Designing a minibinder against a DUF86 domain-containing protein

The binder covers a mostly helical patch on a DUF86 domain-containing protein from Nitrobacteraceae, where leucine, alanine, isoleucine and threonine side chains lie among charged and polar ones. The structures and binding effects described here are all predictions, and experiments might show something different.

Target sequence: MPGRDRHCRTARSGRCRPHPDGSCAVAVSRRSVLDWLNDIIAWGERLEGHLAGVSYEGFLNDPKTQDAAAKCAEAIGVAANELAKLDPTLEARFPELQLGLAYRARNKLSHGYYMVEQQIVWTTVTISIPQTVAAARRAKYLF

Starting minibinder, 65 residues: QDRFTDDEIEWIEFIASIALQAYQNGYDAEGFVKFIKDERLRDLFLAIVKKISPELYEEIKKALN

Predicted structure:
Amino acid sequence: MPGRDRHCRTARSGRCRPHPDGSCAVAVSRRSVLDWLNDIIAWGERLEGHLAGVSYEGFLNDPKTQDAAAKCAEAIGVAANELAKLDPTLEARFPELQLGLAYRARNKLSHGYYMVEQQIVWTTVTISIPQTVAAARRAKYLF
Amino acid sequence: QDRFTDDEIEWIEFIASIALQAYQNGYDAEGFVKFIKDERLRDLFLAIVKKISPELYEEIKKALN
Repeated sequence: MPGRDRHCRTARSGRCRPHPDGSCAVAVSRRSVLDWLNDIIAWGERLEGHLAGVSYEGFLNDPKTQDAAAKCAEAIGVAANELAKLDPTLEARFPELQLGLAYRARNKLSHGYYMVEQQIVWTTVTISIPQTVAAARRAKYLF
Repeated sequence: QDRFTDDEIEWIEFIASIALQAYQNGYDAEGFVKFIKDERLRDLFLAIVKKISPELYEEIKKALN
């Protein structure tokens, strides 16, 4: 049984919350650092799946993939912000998490204020966010 | 006077951070300055980049020529 999945543990006070991979996570009465790290990882794996085999040129010409990537980045940025609020020391201990940057990415990639250049979007979702996801996997090991 | 709003600083810091990550991963990052049309904000971007990566700053300067 590789990959022990503690965030899927059933709890008496928990409620089921869907993960991006379709699984159901039963949250305890409050969310932990591990819960938010697991959310970052799950959305990151979904992002990786959406971008698998996709070139930059293909991305530019595929609004469906662009929207899917933006949704994953948005979810990761929300989780990053919640994690930073829950443990304000965490990013100093794990600088590669880049929680502030991930939250800013969510804010800047959202429509409503400014058009975002697609090269910035591509770099964010193919370089910056994967680095945050990898750091979340490492940080999870220490909790 | 040369004042920047919190939103302007956050946006410019974001672009600079993404450009640095692209550069560190071997991607062409010199063109990121071209996304900043306002000369005042472009100067802020260059100042931030110069502080965080003198190497990338020099590449951007070359690309502006």

The binder's first helix lays F14 and I18 across the target around L101, A105 and T123, while its E10 and E13 face the target's basic R104 and K108. The second helix brings F32 and F35 against the target's I120. Each candidate is made from the working design, the best one so far.

The first candidate is W11D/I15R. The binder's W11 rests against the target's K108, and I15 against its I120. Predicted binding after the two mutations is stronger, and this becomes the working design. D11 stays against K108 and adds a salt bridge, while R15 keeps the I120 contact and pairs with the target's E117. Matching these charges probably outweighs some packing lost by the binder's I18 and F35, though neither mutation can be credited alone.

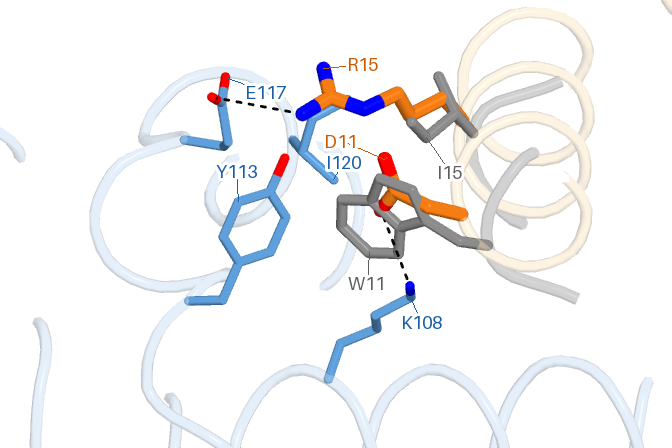
W11D/I15R, with old side chains in gray, new ones in orange, and the target's K108, Y113, E117 and I120 in blue. Here and below, any dashes link polar atoms that lie close in one sampled model; the discussion ignores those that don't recur across predictions.

In A22R/D28Y, the original alanine just grazes the target's T123 and I127, and the loop aspartate has no lasting contact. With both mutations in place, predicted binding falls sharply. The binder can no longer be placed with confidence, so there are no new contacts to interpret. Arginine may be too large for the alanine's space, but that is a guess.

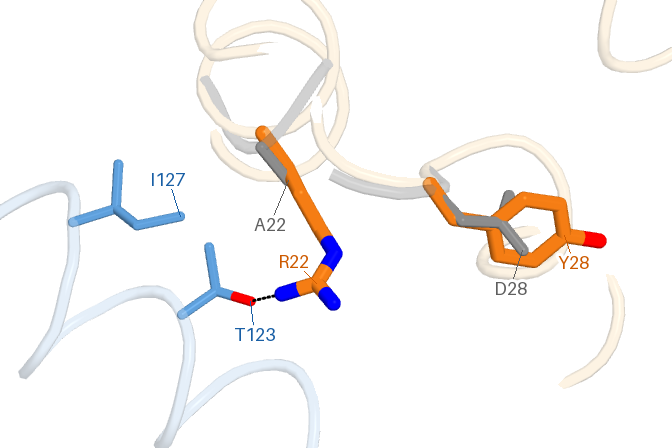
A22R/D28Y, shown with the target's T123 and I127.

E10A/F32N changes both helices. The binder's E10 forms salt bridges with the target's R104 and K108, and F32 lies against I120 and T123. In this variant, modelled recognition is poorer than in the working design. A10 only brushes R104, N32 keeps I120 alone, and the binder's R15 sits near the like-charged K108. The lost salt bridges are a plausible cause, although the two mutations cannot be separated.

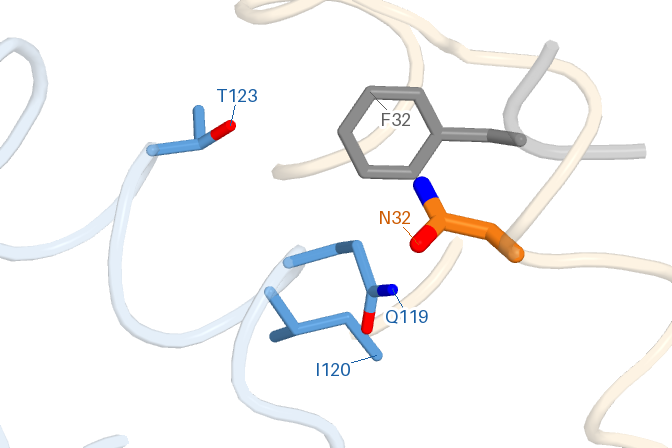
F32N, shown with the target's Q119, I120 and T123.

F14L alters a ring that touches the target's L101, R104, A105, K108 and I120. Binding after F14L is predicted to be weaker. Leucine keeps all those neighbors except I120, but elsewhere the binder's E10 loses its bridge to K108, S17 leaves L101, and F32 leaves T123. Hydrophobic character alone seems insufficient here, and the ring's reach may help seat the whole binder.

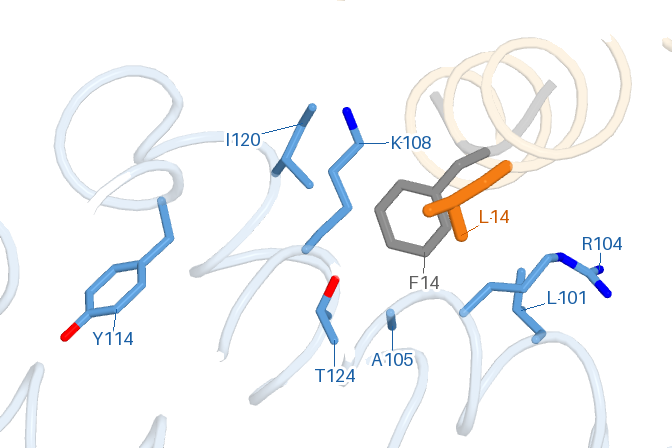
F14L among the target's L101, R104, A105, K108 and I120.

F35L makes the same substitution in the second helix, where the binder's F35 now leans only on the target's Q119. With F35L in place, computed binding rises, and the mutation joins the working design. L35 touches both Q119 and I120, which suggests that a smaller, branched side chain fits this spot better than the ring.

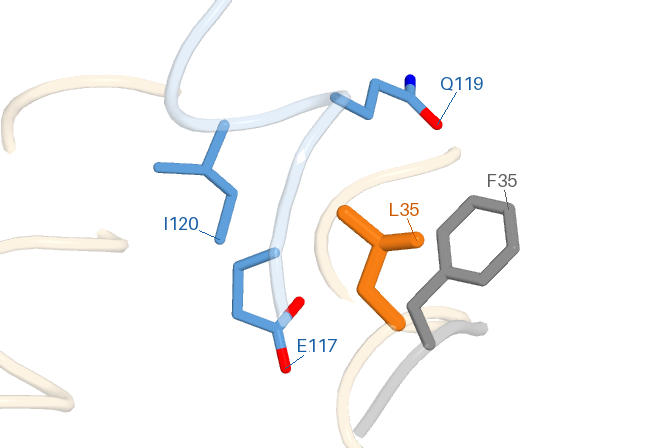
F35L beside the target's E117, Q119 and I120.

Q21K replaces a glutamine that lies against the target's S128 and hydrogen-bonds to it. In this variant, predicted recognition is about equal to that of the working design, which stays unchanged. K21 hydrogen-bonds to the target's Q98 and Q131 and rests on Q98 and L101, while the binder's I18 regains T124. One set of contacts has apparently been traded for another of similar worth.

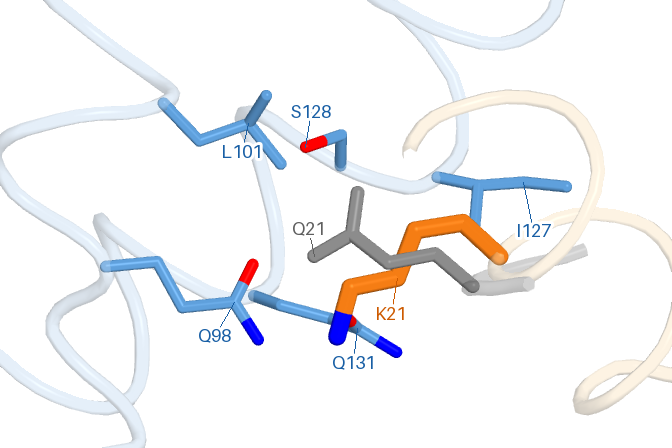
Q21K with the target's Q98, L101, S128 and Q131.

Next comes D11A/I18V. The binder's D11 pairs with the target's K108 and hydrogen-bonds to Y113, while I18 sits on L101 and T123. Binding after these mutations is expected to be much weaker. A11 loses both polar interactions, V18 exchanges L101 for I120, and contacts shift along the second helix. Shortening either side chain could account for the drop.

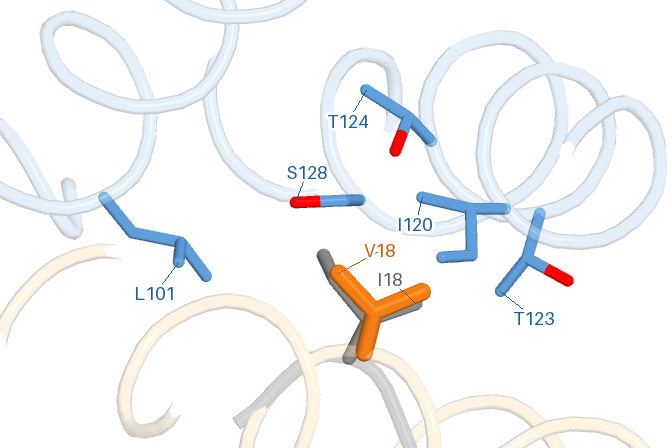
I18V with the target's L101, I120, T123 and T124.

I18V/L35Q combines that valine with a change at the binder's L35, which touches the target's Q119 and I120. With this pair in place, modelled binding falls steeply. V18 again gives up L101 for I120, and Q35 gains a hydrogen bond to Q119 but loses I120. The shared valine is a natural suspect, perhaps being too short to reach L101, but it is not tested alone.

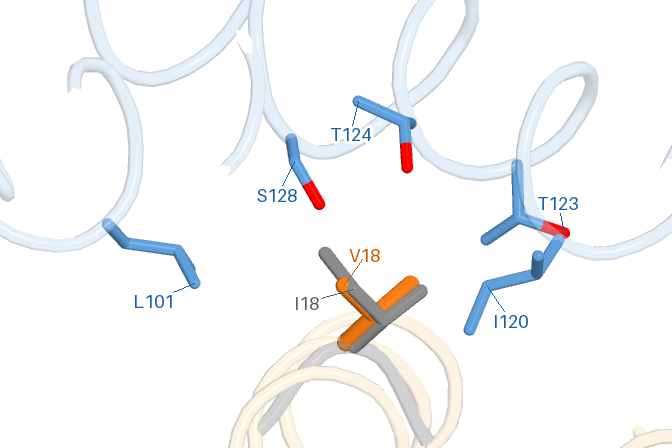
I18V in this candidate, with the target's L101, I120 and T123.

Q21K/Y27K again replaces the glutamine bonded to the target's S128, along with a loop tyrosine that rests on its I127. In this variant, predicted recognition improves over the working design, and both mutations are carried forward. K21 hydrogen-bonds to the target's Q98, while K27 only skims I127. Since Q21K alone makes little difference, the gain points to Y27K, at least alongside K21. The contacts do not explain why.

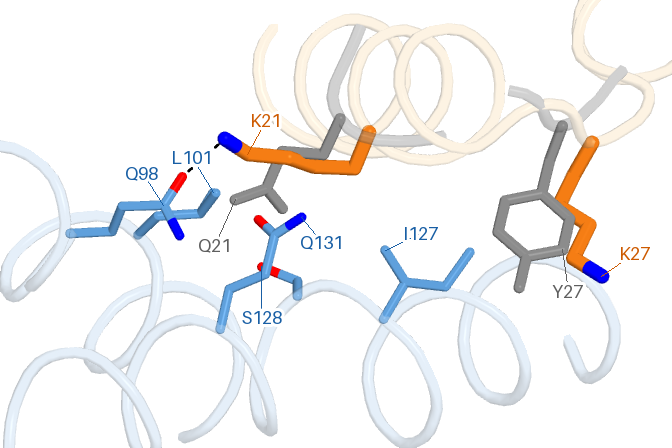
Q21K/Y27K with the target's Q98, I127 and S128.

In E13P/F32L, the outgoing glutamate forms a salt bridge with the target's R104, and the phenylalanine covers I120 and T123. Computed binding after these mutations is far weaker. P13 hardly reaches R104, the binder's E10 loses its bonds to R104 and K108, and L32 trades T123 for Q119. Proline lacks the backbone NH needed within a helix and may distort this acidic stretch, though L32 could also contribute.

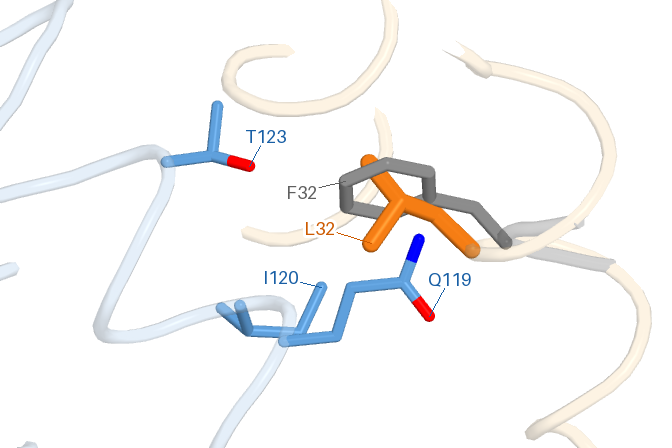
F32L beside the target's Q119, I120 and T123.

F32R changes only the ring lying on the target's I120 and T123. With arginine in place, predicted binding falls a long way. R32 hydrogen-bonds to T123 but loses the ring's packing. A long, positively charged side chain may be hard to accommodate here, and the hydrogen bond apparently does not compensate.

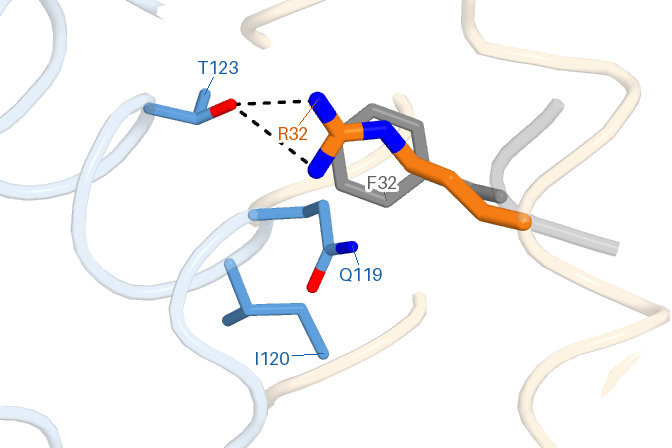
F32R beside the target's Q119, I120 and T123.

I18L/K21A replaces an isoleucine now touching the target's L101, I120 and T123, and the lysine bonded to its Q98. In this variant, modelled recognition is much poorer than in the working design. Both new residues make only glancing contacts, and the binder's R15 comes off I120. Leucine matches isoleucine in size, so branching may matter at position 18, although the lost Q98 bond clouds the comparison.

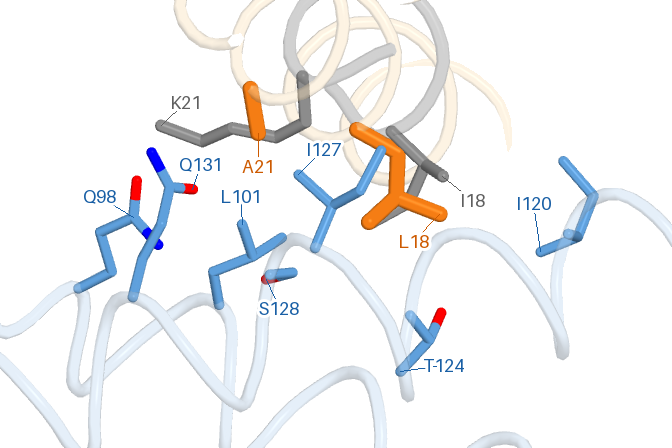
I18L/K21A with the target's Q98, L101, I120 and I127.

F14E puts an acid where the binder's ring meets the target's L101, R104, A105, K108 and I120. Binding after F14E is predicted to be far weaker. E14 retains L101 and R104 and forms a salt bridge with K108, but loses A105 and I120. The binder's E10 also loses its own bridge to K108. The site probably favors a ring lying along the nonpolar stems of the basic residues over another charge competing for their tips.

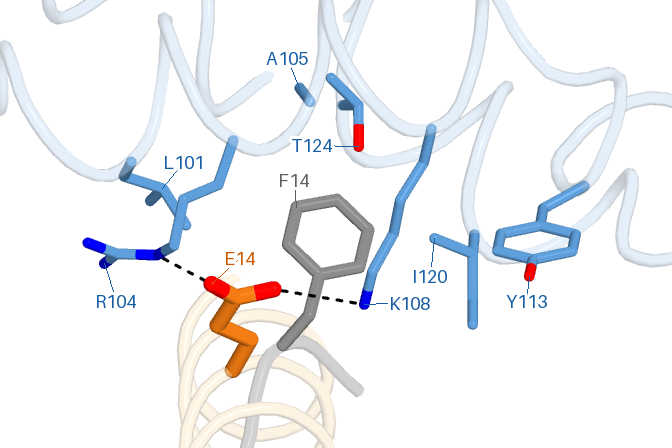
F14E among the target's L101, R104, A105, K108 and I120.

E10Y/F14D replaces that same ring, together with the glutamate bridging the target's R104 and K108. With these mutations in place, expected binding drops heavily. Y10 lies against R104 without the salt bridges, and D14 pairs with R104 and touches L101 but misses A105, K108 and I120. An acid and an aromatic are both still present, so their placement appears to be what counts.

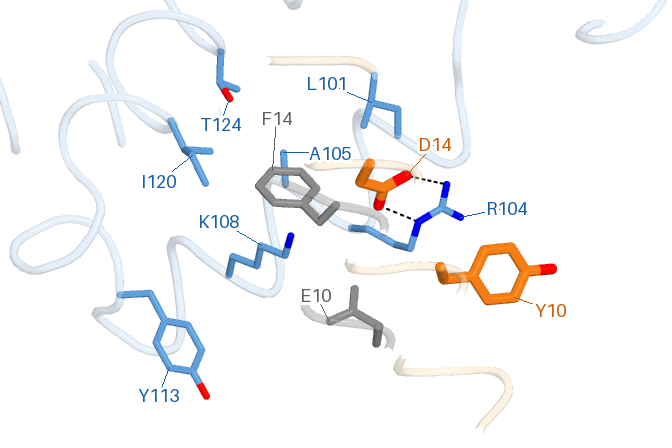
E10Y/F14D with the target's L101, R104, A105 and K108.

F32D puts a short acid in place of the ring on the target's I120 and T123. In this variant, computed recognition is roughly equal to that of the working design, which keeps F32. D32 scarcely contacts I120, and the binder's R15 loses that residue too, so the contacts do not account for the tolerance. The ring's packing seems dispensable, which suggests that the F32R penalty comes from arginine's own charge or length.

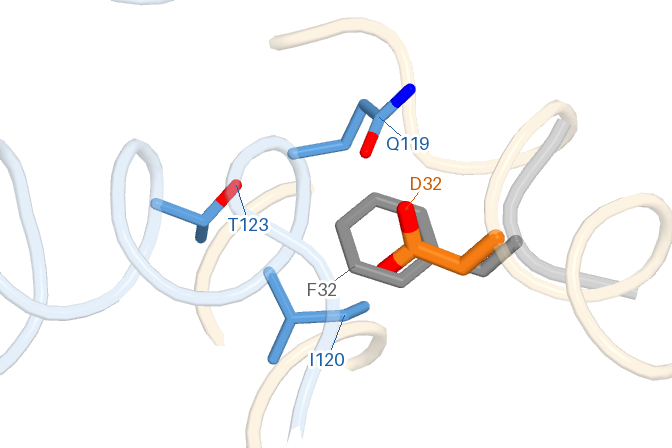
F32D beside the target's Q119, I120 and T123.

F14A/L35Q removes the ring spanning the target's L101, K108 and I120, and the leucine on its Q119 and I120. Predicted binding after this pair is much weaker. Both replacements make only faint contact, the binder's E10 loses its bonds to R104 and K108, and its R15 approaches the like-charged K108. Losing the ring is a likely cause, given the other results at position 14, but Q35 may share the blame.

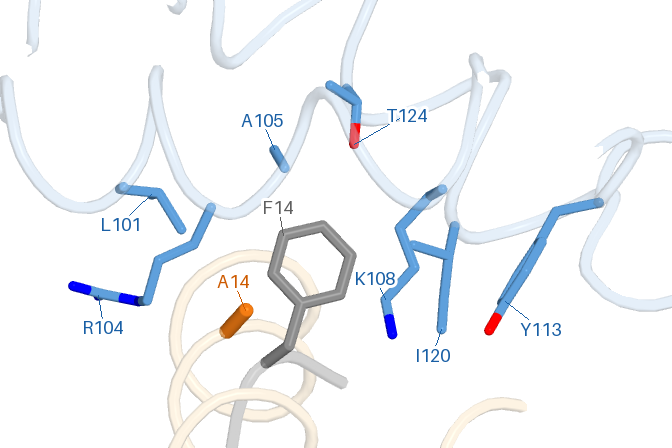
F14A among the target's L101, R104, A105, K108 and I120.

E10I/K21M substitutes nonpolar residues for the glutamate paired with the target's R104 and K108 and the lysine bonded to its Q98. With both in place, modelled binding falls. I10 finds no stable partner, while M21 settles against the target's I127 and S128. As with E10A/F32N, the missing salt bridges are a reasonable explanation, though their effect is not isolated.

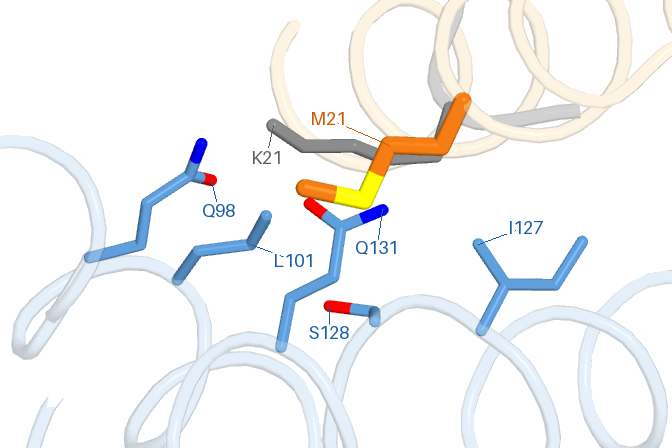
K21M with the target's Q98, I127 and S128.

The best design overall is therefore W11D/I15R/Q21K/Y27K/F35L. Its interface is modelled with confidence, and it is predicted to bind far better than the starting design.

Final sequence: QDRFTDDEIEDIEFRASIALKAYQNGKDAEGFVKLIKDERLRDLFLAIVKKISPELYEEIKKALN

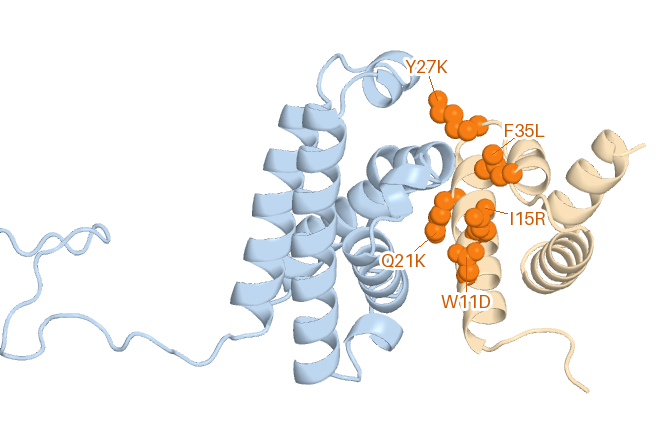
The final complex, with the target in pale blue, the binder in pale orange, and side chains that differ from the start as orange spheres.

Against this target, the predictions favor a helix with a closely fitted nonpolar center and complementary charges around it. The clearest preference is for phenylalanine at binder position 14, reaching from the target's L101 and A105 across to I120. Leucine is poorer there and glutamate far poorer. Isoleucine appears preferable to valine or leucine at position 18, although that evidence comes from paired mutations. Around this center, the favored designs carry acids at 10, 11 and 13 facing the target's R104 and K108, and arginine at 15 facing its E117. Every candidate that removes one of those acids fares worse, always with a second mutation present.

Elsewhere on the binder, the predictions prefer leucine to phenylalanine at 35, accept glutamine or lysine at 21, and favor lysine over tyrosine at 27 alongside K21. Position 32 accepts phenylalanine or aspartate, but arginine should be avoided there. On the less certain evidence of paired mutations, so should proline at 13, glutamine at 35, and the combination of arginine at 22 with tyrosine at 28.